Designing a minibinder for a bacterial DUF4254 protein

The binder covers a mostly helical surface of a bacterial DUF4254 domain-containing protein, where tryptophans and aliphatic side chains lie among polar and charged ones. All structures and outcomes here are computed, and none has been checked by experiment.

The target sequence is: MLSATEIVALQDQLTKDWHERPAAALDGLPPLAGAENPVDKAREDWLQTVARLHRANFDLWHIEDEARAPGASDTEIAAVKRRIDRTNQLRNDLIEKLDAMLLAWLEAQRLLNLAAPLNSEPPGMIIDRLSILALKIYHTSEEAGRTDAPPGHGTRNQERLAILEEQRASLAGCLDALWREIMNGKRRFKVYHQLKMYNDPSLNPAIYGKTVAGRDQ

The starting binder, with 71 residues and three helices, is: SREAYARALLRELDRLEAEVDASPGADSEEARLHRRVIARNREQVRAGNLENMAMYTFIPAMFISGFLKSQ

Predicted starting complex, target first:
């Protein structure tokens, strides 16, 4: 569901499931058993997009340790960096997909007020920030519960956890408020397309550079 | 089939309208907006304009769910 509370609950459940059962983990939600009608299939597509975005952030969170592994070869480090690039591209594509789905509906319903001020963050980017906060909260909670830590470690991480939970609650409230403002014609958003050159081989001189030096043609 | 697809959409729209009408905020301005969206969707389905209507019915269902939870 789009409610910020439901998105947060989904992200927390997936974070827990993927850590506790990594061998059984999926890139997204398990398939829903026999969705009976087209509205249930549309709900599944939305929820799968949210889950896949969270998986991209989950993977990015855990990839960094592979690049710092003792004895990692240059080949292994390069492979990790390529995986980071692919995962960031997927993350950005999924953010754009969430925003595009919502914008297409608003256009079809004639609910867009083009005179309304733009919100600086579209809903897909807010959902992405909630996903990162879910990861921060999970791992800070783990540190707060460590029994083998120095004195004061648990207290410091409980304090950090309280801050993170307040920040997530505020951001979730902002998402819900943004939707009410859009529905009432008081605010709008746009899709910010990712056009970063490092993710497009046709725009990377290191890949095509042998022909781009053709200024001497 | 197109007929089964349209019937499923109309059932969902009827369900959503019933939930809005039964809510504590049924007379609110937000409830009136949700009913207007439901009515427009019903008009499109009945006119045979079915393109993307499953997603266009799920999205307002999400907003109605949030409205109901805020009551």
């Amino acid at each position: 569901m789009l409610s910020a509370t439901e998105i947060v609950a989904l992200q927390d459940q997936l974070t827990k499931d993927w850590h506790e059962r990594p061998a059984a983990a999926l890139d997204g939600l398990p398939p829903l058993a026999g969705a009976e009608n087209p509205v249930d299939k549309a709900r599944e597509d939305w929820l799968q997009t949210v889950a896949r975005l969270h998986r991209a952030n989950f993977d990015l969170w855990h990839i960094e340790d592979e690049a710092r592994a003792p004895g990692a070869s240059d080949t292994e480090i390069a492979a990790v960096k390529r995986r980071i690039d692919r995962t960031n591209q997927l993350r950005n594509d999924l953010i754009e997909k969430l925003d595009a789905m919502l914008l297409a509906w608003l256009e079809a319903q004639r609910l867009l007020n083009l005179a309304a001020p733009l919100n600086s963050e579209p809903p897909g980017m807010i959902i992405d920030r909630l996903s990162i906060l879910a990861l921060k909260i999970y791992h800070t909670s783990e540190e707060a519960g460590r029994t083998d830590a120095p004195p004061g470690h648990g207290t410091r991480n409980q304090e950090r956890l309280a801050i993170l939970e307040e920040q997530r609650a505020s951001l979730a409230g902002c998402l819900d408020a943004l939707w009410r403002e859009i529905m009432n014609g008081k605010r709008r958003f746009k899709v910010y397309h990712q056009l970063k050159m490092y993710n497009d081989p046709s725009l990377n001189p290191a890949i095509y550079g042998k022909t781009v030096a053709g200024r001497d043609q | 089939s197109r007929e089964a697809y349209a019937r499923a959409l109309l059932r969902e729209l009827d369900r959503l309208e019933a939930e809005v009408d039964a809510s504590p905020g049924a007379d609110s301005e937000e409830a009136r907006l949700h009913r207007r969206v439901i009515a427009r969707n019903r008009e499109q389905v009945r006119a045979g304009n079915l393109e993307n209507m499953a997603m266009y019915t799920f999205i307002p269902a999400m907003f109605i769910s949030g409205f109901l939870k805020s009551q």

Each round mutates the parent, meaning the best design so far, and is compared with it. Mutations are always in the binder.

What do R46→E in helix 2 and G66→V in helix 3 do together? Predicted affinity increases, and both enter the parent. Position 46 makes no lasting contact before or after. G66 had none either, but valine nestles against target S3, D176, W179 and R180. Binder E30 also gains a salt bridge to target R180 and contact with N184, while binder H34 reaches target M183. Valine plausibly fills empty space, though the two mutations are not tested separately.

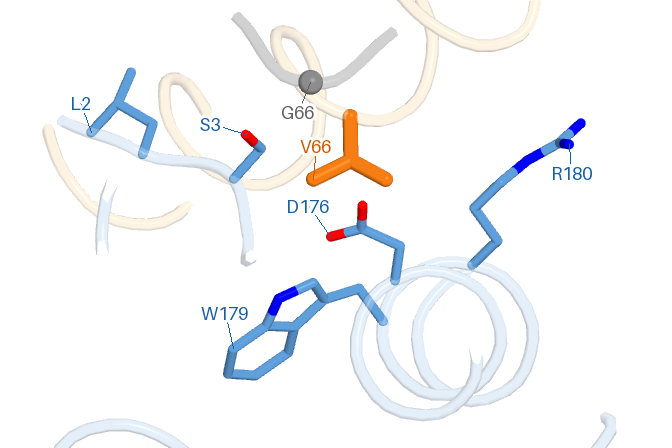
G66→V with target L2, S3, D176, W179 and R180, showing the old side chain in gray, the new in orange and target residues in blue. Throughout, dashed lines are the polar contacts of just the one model drawn; the text follows the consensus of the predictions, so the two can differ.

How does the binder respond to E43→D in helix 2 with T57→I in helix 3? The modelled interaction gets much weaker, so the parent stays. Position 43 remains off the interface, and isoleucine touches target V39 as threonine did. Binder V37 and R40 lose contact with target Q109, and R40 loses a hydrogen bond to the backbone of target A108. Either mutation could be responsible.

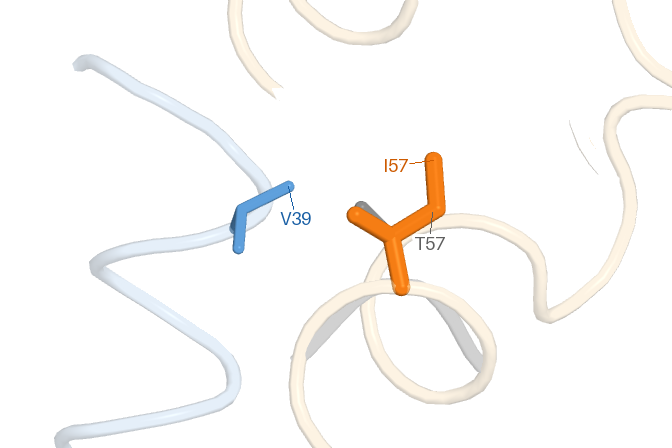
T57→I beside target V39.

What about T57→F alone? It is predicted to weaken binding greatly and is dropped. The ring still meets target V39, but contacts shift elsewhere, with losses that include binder A8 against target P38 and binder E30 against target N184. Both replacements for T57 are larger and less polar, suggesting that this spot suits a compact side chain.

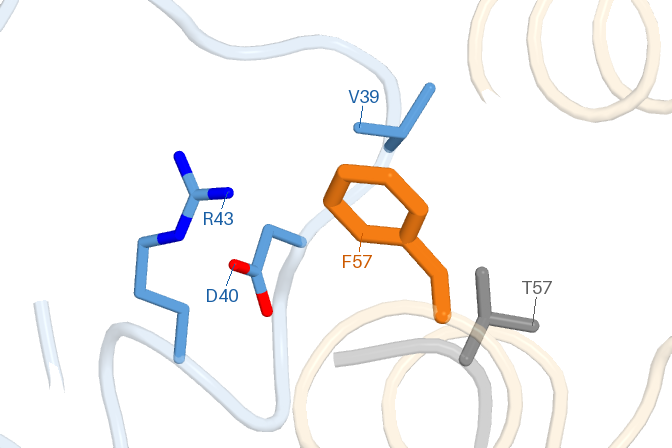
T57→F with target V39, D40 and R43.

How does H34→L fare in helix 2? It ranks lower, and histidine stays. Leucine keeps the contact with target M183, but binder E30 and V37 come away from target N184 and Q109, respectively. Histidine's shape or polarity may help position this helix.

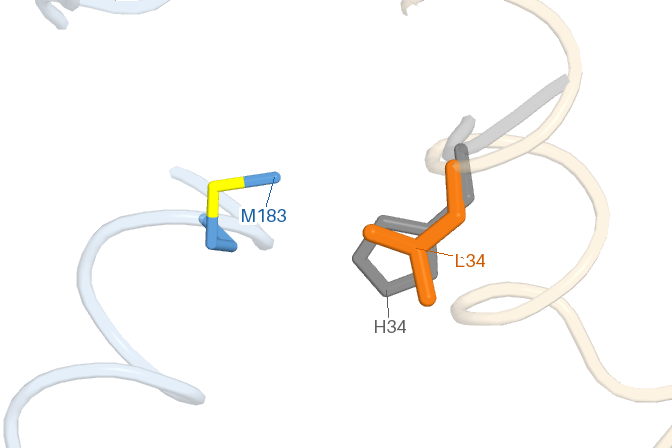
H34→L beside target M183.

What follows from F63→R in helix 3? Predicted affinity decreases, and the parent is retained. Phenylalanine lies among target W105, W179, I182 and M183. Arginine keeps only W179 and brings its positive charge near target R180. Lost hydrophobic packing and charge repulsion are both likely costs.

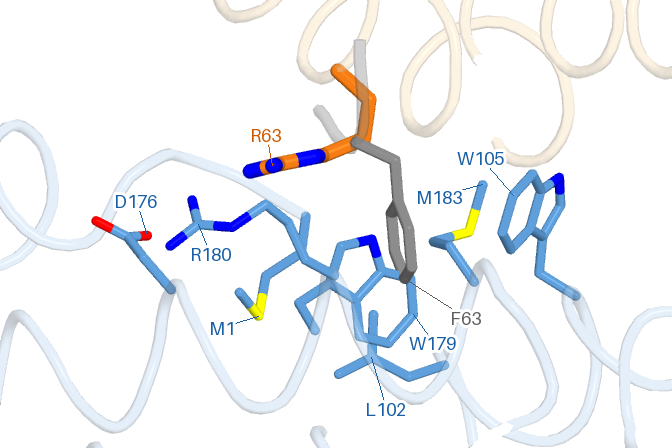
F63→R with target L102, W105, D176, W179, R180 and M183.

And F63→Y at the same position? This mutation is computed to be unfavorable and is discarded. Tyrosine holds on to target W105, W179 and M183 but loses I182. Its hydroxyl gains no hydrogen bond to the target, so this hydrophobic patch seems to prefer an unsubstituted ring.

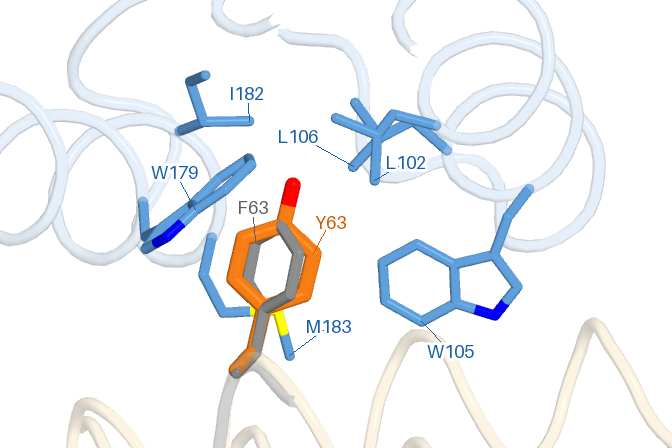
F63→Y with target W105, W179, I182 and M183.

What happens with H34→F and, at the binder's tail, Q71→F? The pair ranks below the parent and is set aside. F34 still touches target M183, while position 71 loses its faint contact with target R180. The salt bridge from binder E30 to R180 disappears, as does the hydrogen bond from binder R40 to target A108. As with leucine, a hydrophobic contact at 34 appears insufficient, although the tail mutation could contribute.

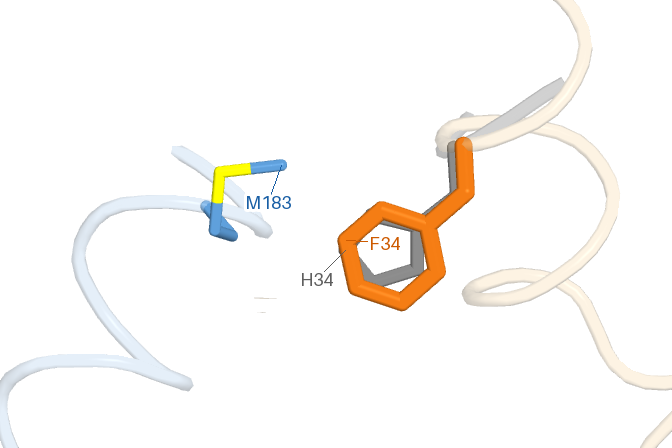
H34→F beside target M183.

What is the effect of A8→M in helix 1 with E30→D in helix 2? The modelled interaction gets weaker, and neither is kept. Methionine meets target P38 just as alanine did. Aspartate preserves the salt bridge to target R180 but no longer touches N184, and binder V66 and S70 lose their contacts with R180. The shorter acid may draw the arginine out of place, though its effect is not isolated.

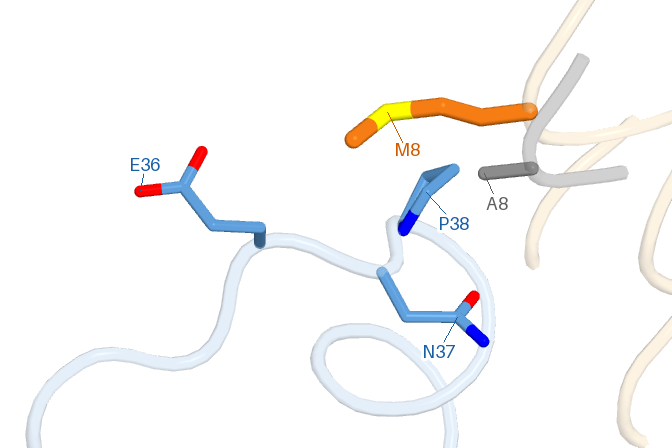
A8→M with target E36, N37 and P38.

Where does H34→S leave the design? Predicted affinity decreases sharply, so the parent stands. Serine has no stable contact with target M183, and binder F63 and V66 lose target W105 and W179, respectively. Serine fares worse than the larger replacements, which suggests that reaching M183 helps seat the binder.

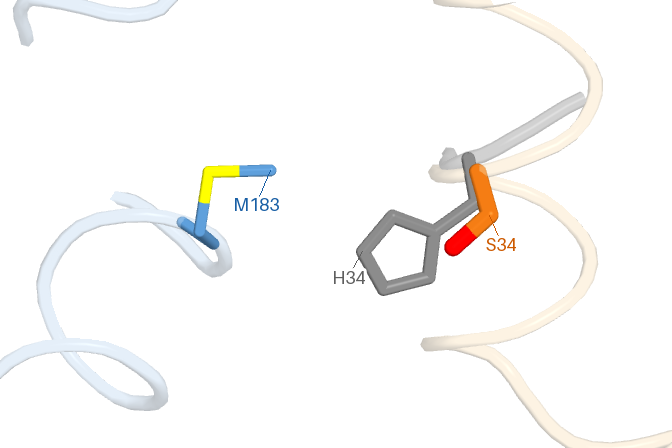
H34→S near target M183.

How do N41→L in helix 2 and Q71→M at the tail compare with the parent? They are predicted to weaken binding and are not carried forward. Leucine exchanges asparagine's hydrogen bond to target Q109 for simple packing, while position 71 still only grazes target R180. Binder V37 shifts from target Q109 toward W105 and M183. The new packing may not repay the lost bond, but the tail mutation leaves this uncertain.

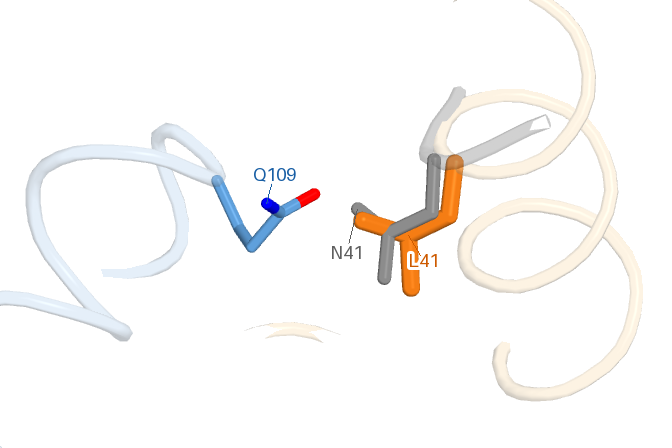
N41→L beside target Q109.

What does P60→L do in helix 3? The modelled interaction gets stronger, and L60 joins the parent. Both side chains rest on target W105. Binder V37 gains target M183, although binder R40 loses its bond to target A108 and binder I59 leaves target L102. Leucine may cover the tryptophan better, and it restores the backbone NH that proline lacks, which could steady the helix.

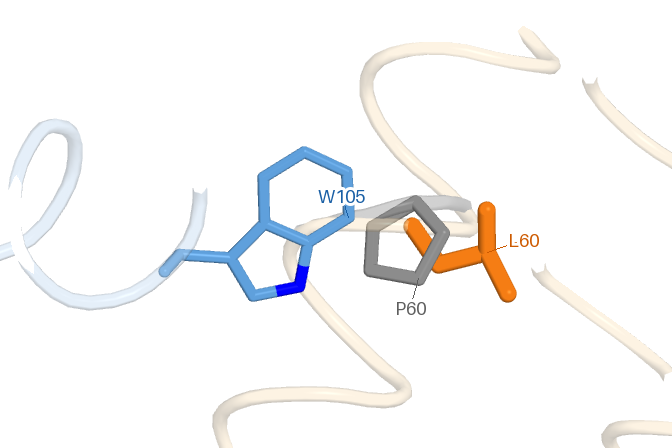
P60→L beside target W105.

What comes of E12→Y in helix 1? Predicted affinity is essentially unchanged, and E12 stays. Tyrosine touches target V39 as glutamate did, while binder V37 loses target M183. The aromatic ring seems to offer no advantage here.

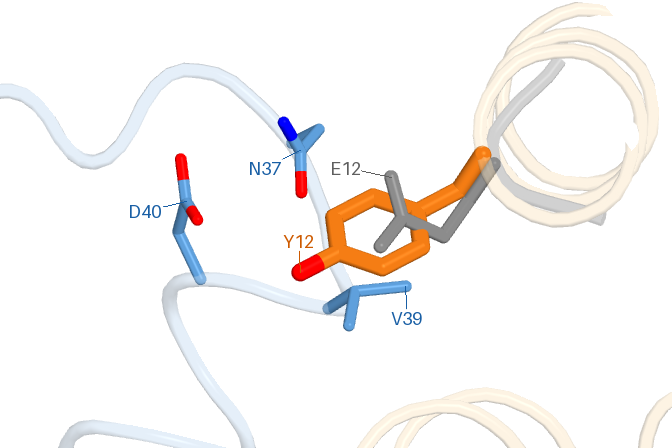
E12→Y with target N37, V39 and D40.

How does N41→Y perform alongside M55→I in helix 3? The design ranks far lower, and the parent is kept. Tyrosine hydrogen-bonds to target W105 and Q109, but isoleucine retains only target A42, losing methionine's contact with M101. Binder V37 also loses target L111 and M183. The branched isoleucine may fit poorly, or tyrosine may displace helix 2; added hydrogen bonds alone guarantee nothing.

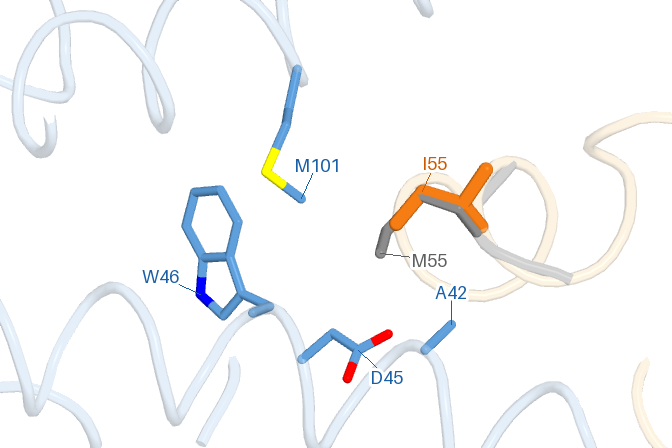
M55→I with target A42, D45, W46 and M101.

What results from L33→W and R40→E, both in helix 2? The pair is computed to be strongly unfavorable and is dropped. Glutamate replaces a like-charge encounter with target R110 with a salt bridge, but tryptophan moves position 33 from target M183 to L111. Binder M55 also loses target A42. Leaving M183 may outweigh the charge pairing, though neither mutation is tested alone.

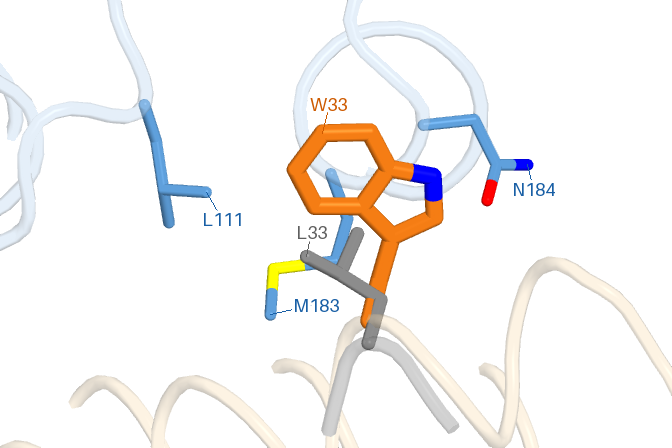
L33→W with target L111, M183 and N184.

What about N41→F combined with M55→E? Predicted affinity increases, and both enter the parent. Phenylalanine gives up the hydrogen bond to target Q109 but lies against both Q109 and W105, a tryptophan that L41 did not reach. Glutamate loses target A42 yet keeps M101, which I55 did not. Binder F63 gains target L102, while binder V37 loses several contacts. Aromatic packing on W105 may help, but the credit cannot be divided.

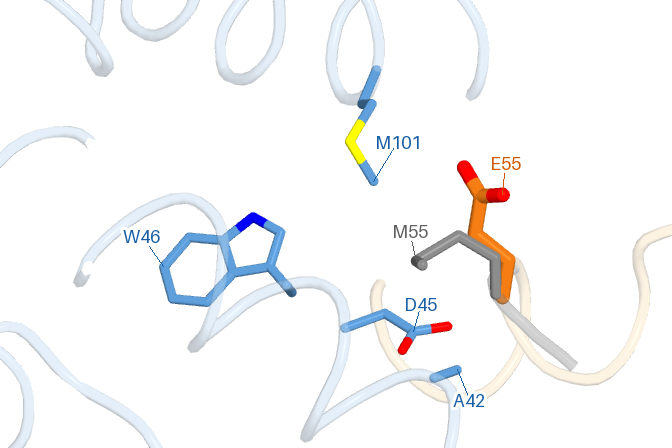
M55→E with target A42, D45, W46 and M101.

The best design carries N41→F, R46→E, M55→E, P60→L and G66→V. It ranks far higher than the start, and its interface is predicted with confidence.

Its sequence is: SREAYARALLRELDRLEAEVDASPGADSEEARLHRRVIARFREQVEAGNLENMAEYTFILAMFISVFLKSQ

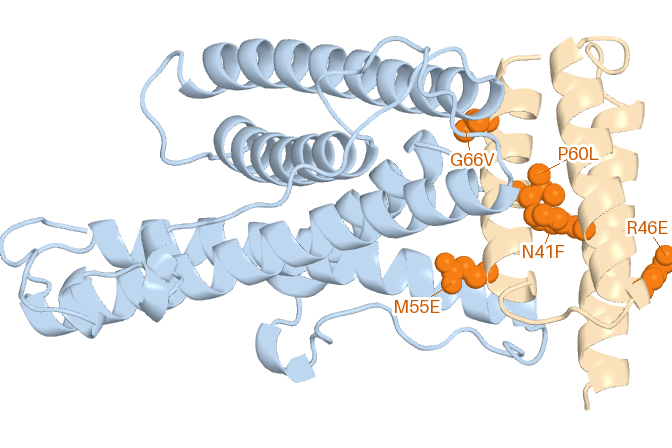
The final complex, with the target in pale blue, the binder in pale orange and side chains that differ from the start as orange spheres.

Against this target, the predictions favor hydrophobic coverage of W105, W179 and M183. Binder F41, Y56, I59 and L60 gather around target W105, and binder F63 spans all three residues, where phenylalanine does better than tyrosine or arginine. Binder F58 and M62 cover target W46, and binder V66 adds a compact hydrophobic group beside target W179. Near target M183, the favored binder residues are leucine at 33 and histidine at 34, and near target V39 it is threonine at 57.

Polar contacts border this patch: binder E30 pairs with target R180 and N184, binder K69 with target D176, and binder E55 uses its long side chain to reach target M101. The support for F41, E55 and V66 comes from paired mutations, so their individual value is less certain. The predictions argue against bulk at binder position 57, serine or purely hydrophobic replacements at 34, added polarity at 63, and new salt bridges or hydrogen bonds that come at the expense of existing packing.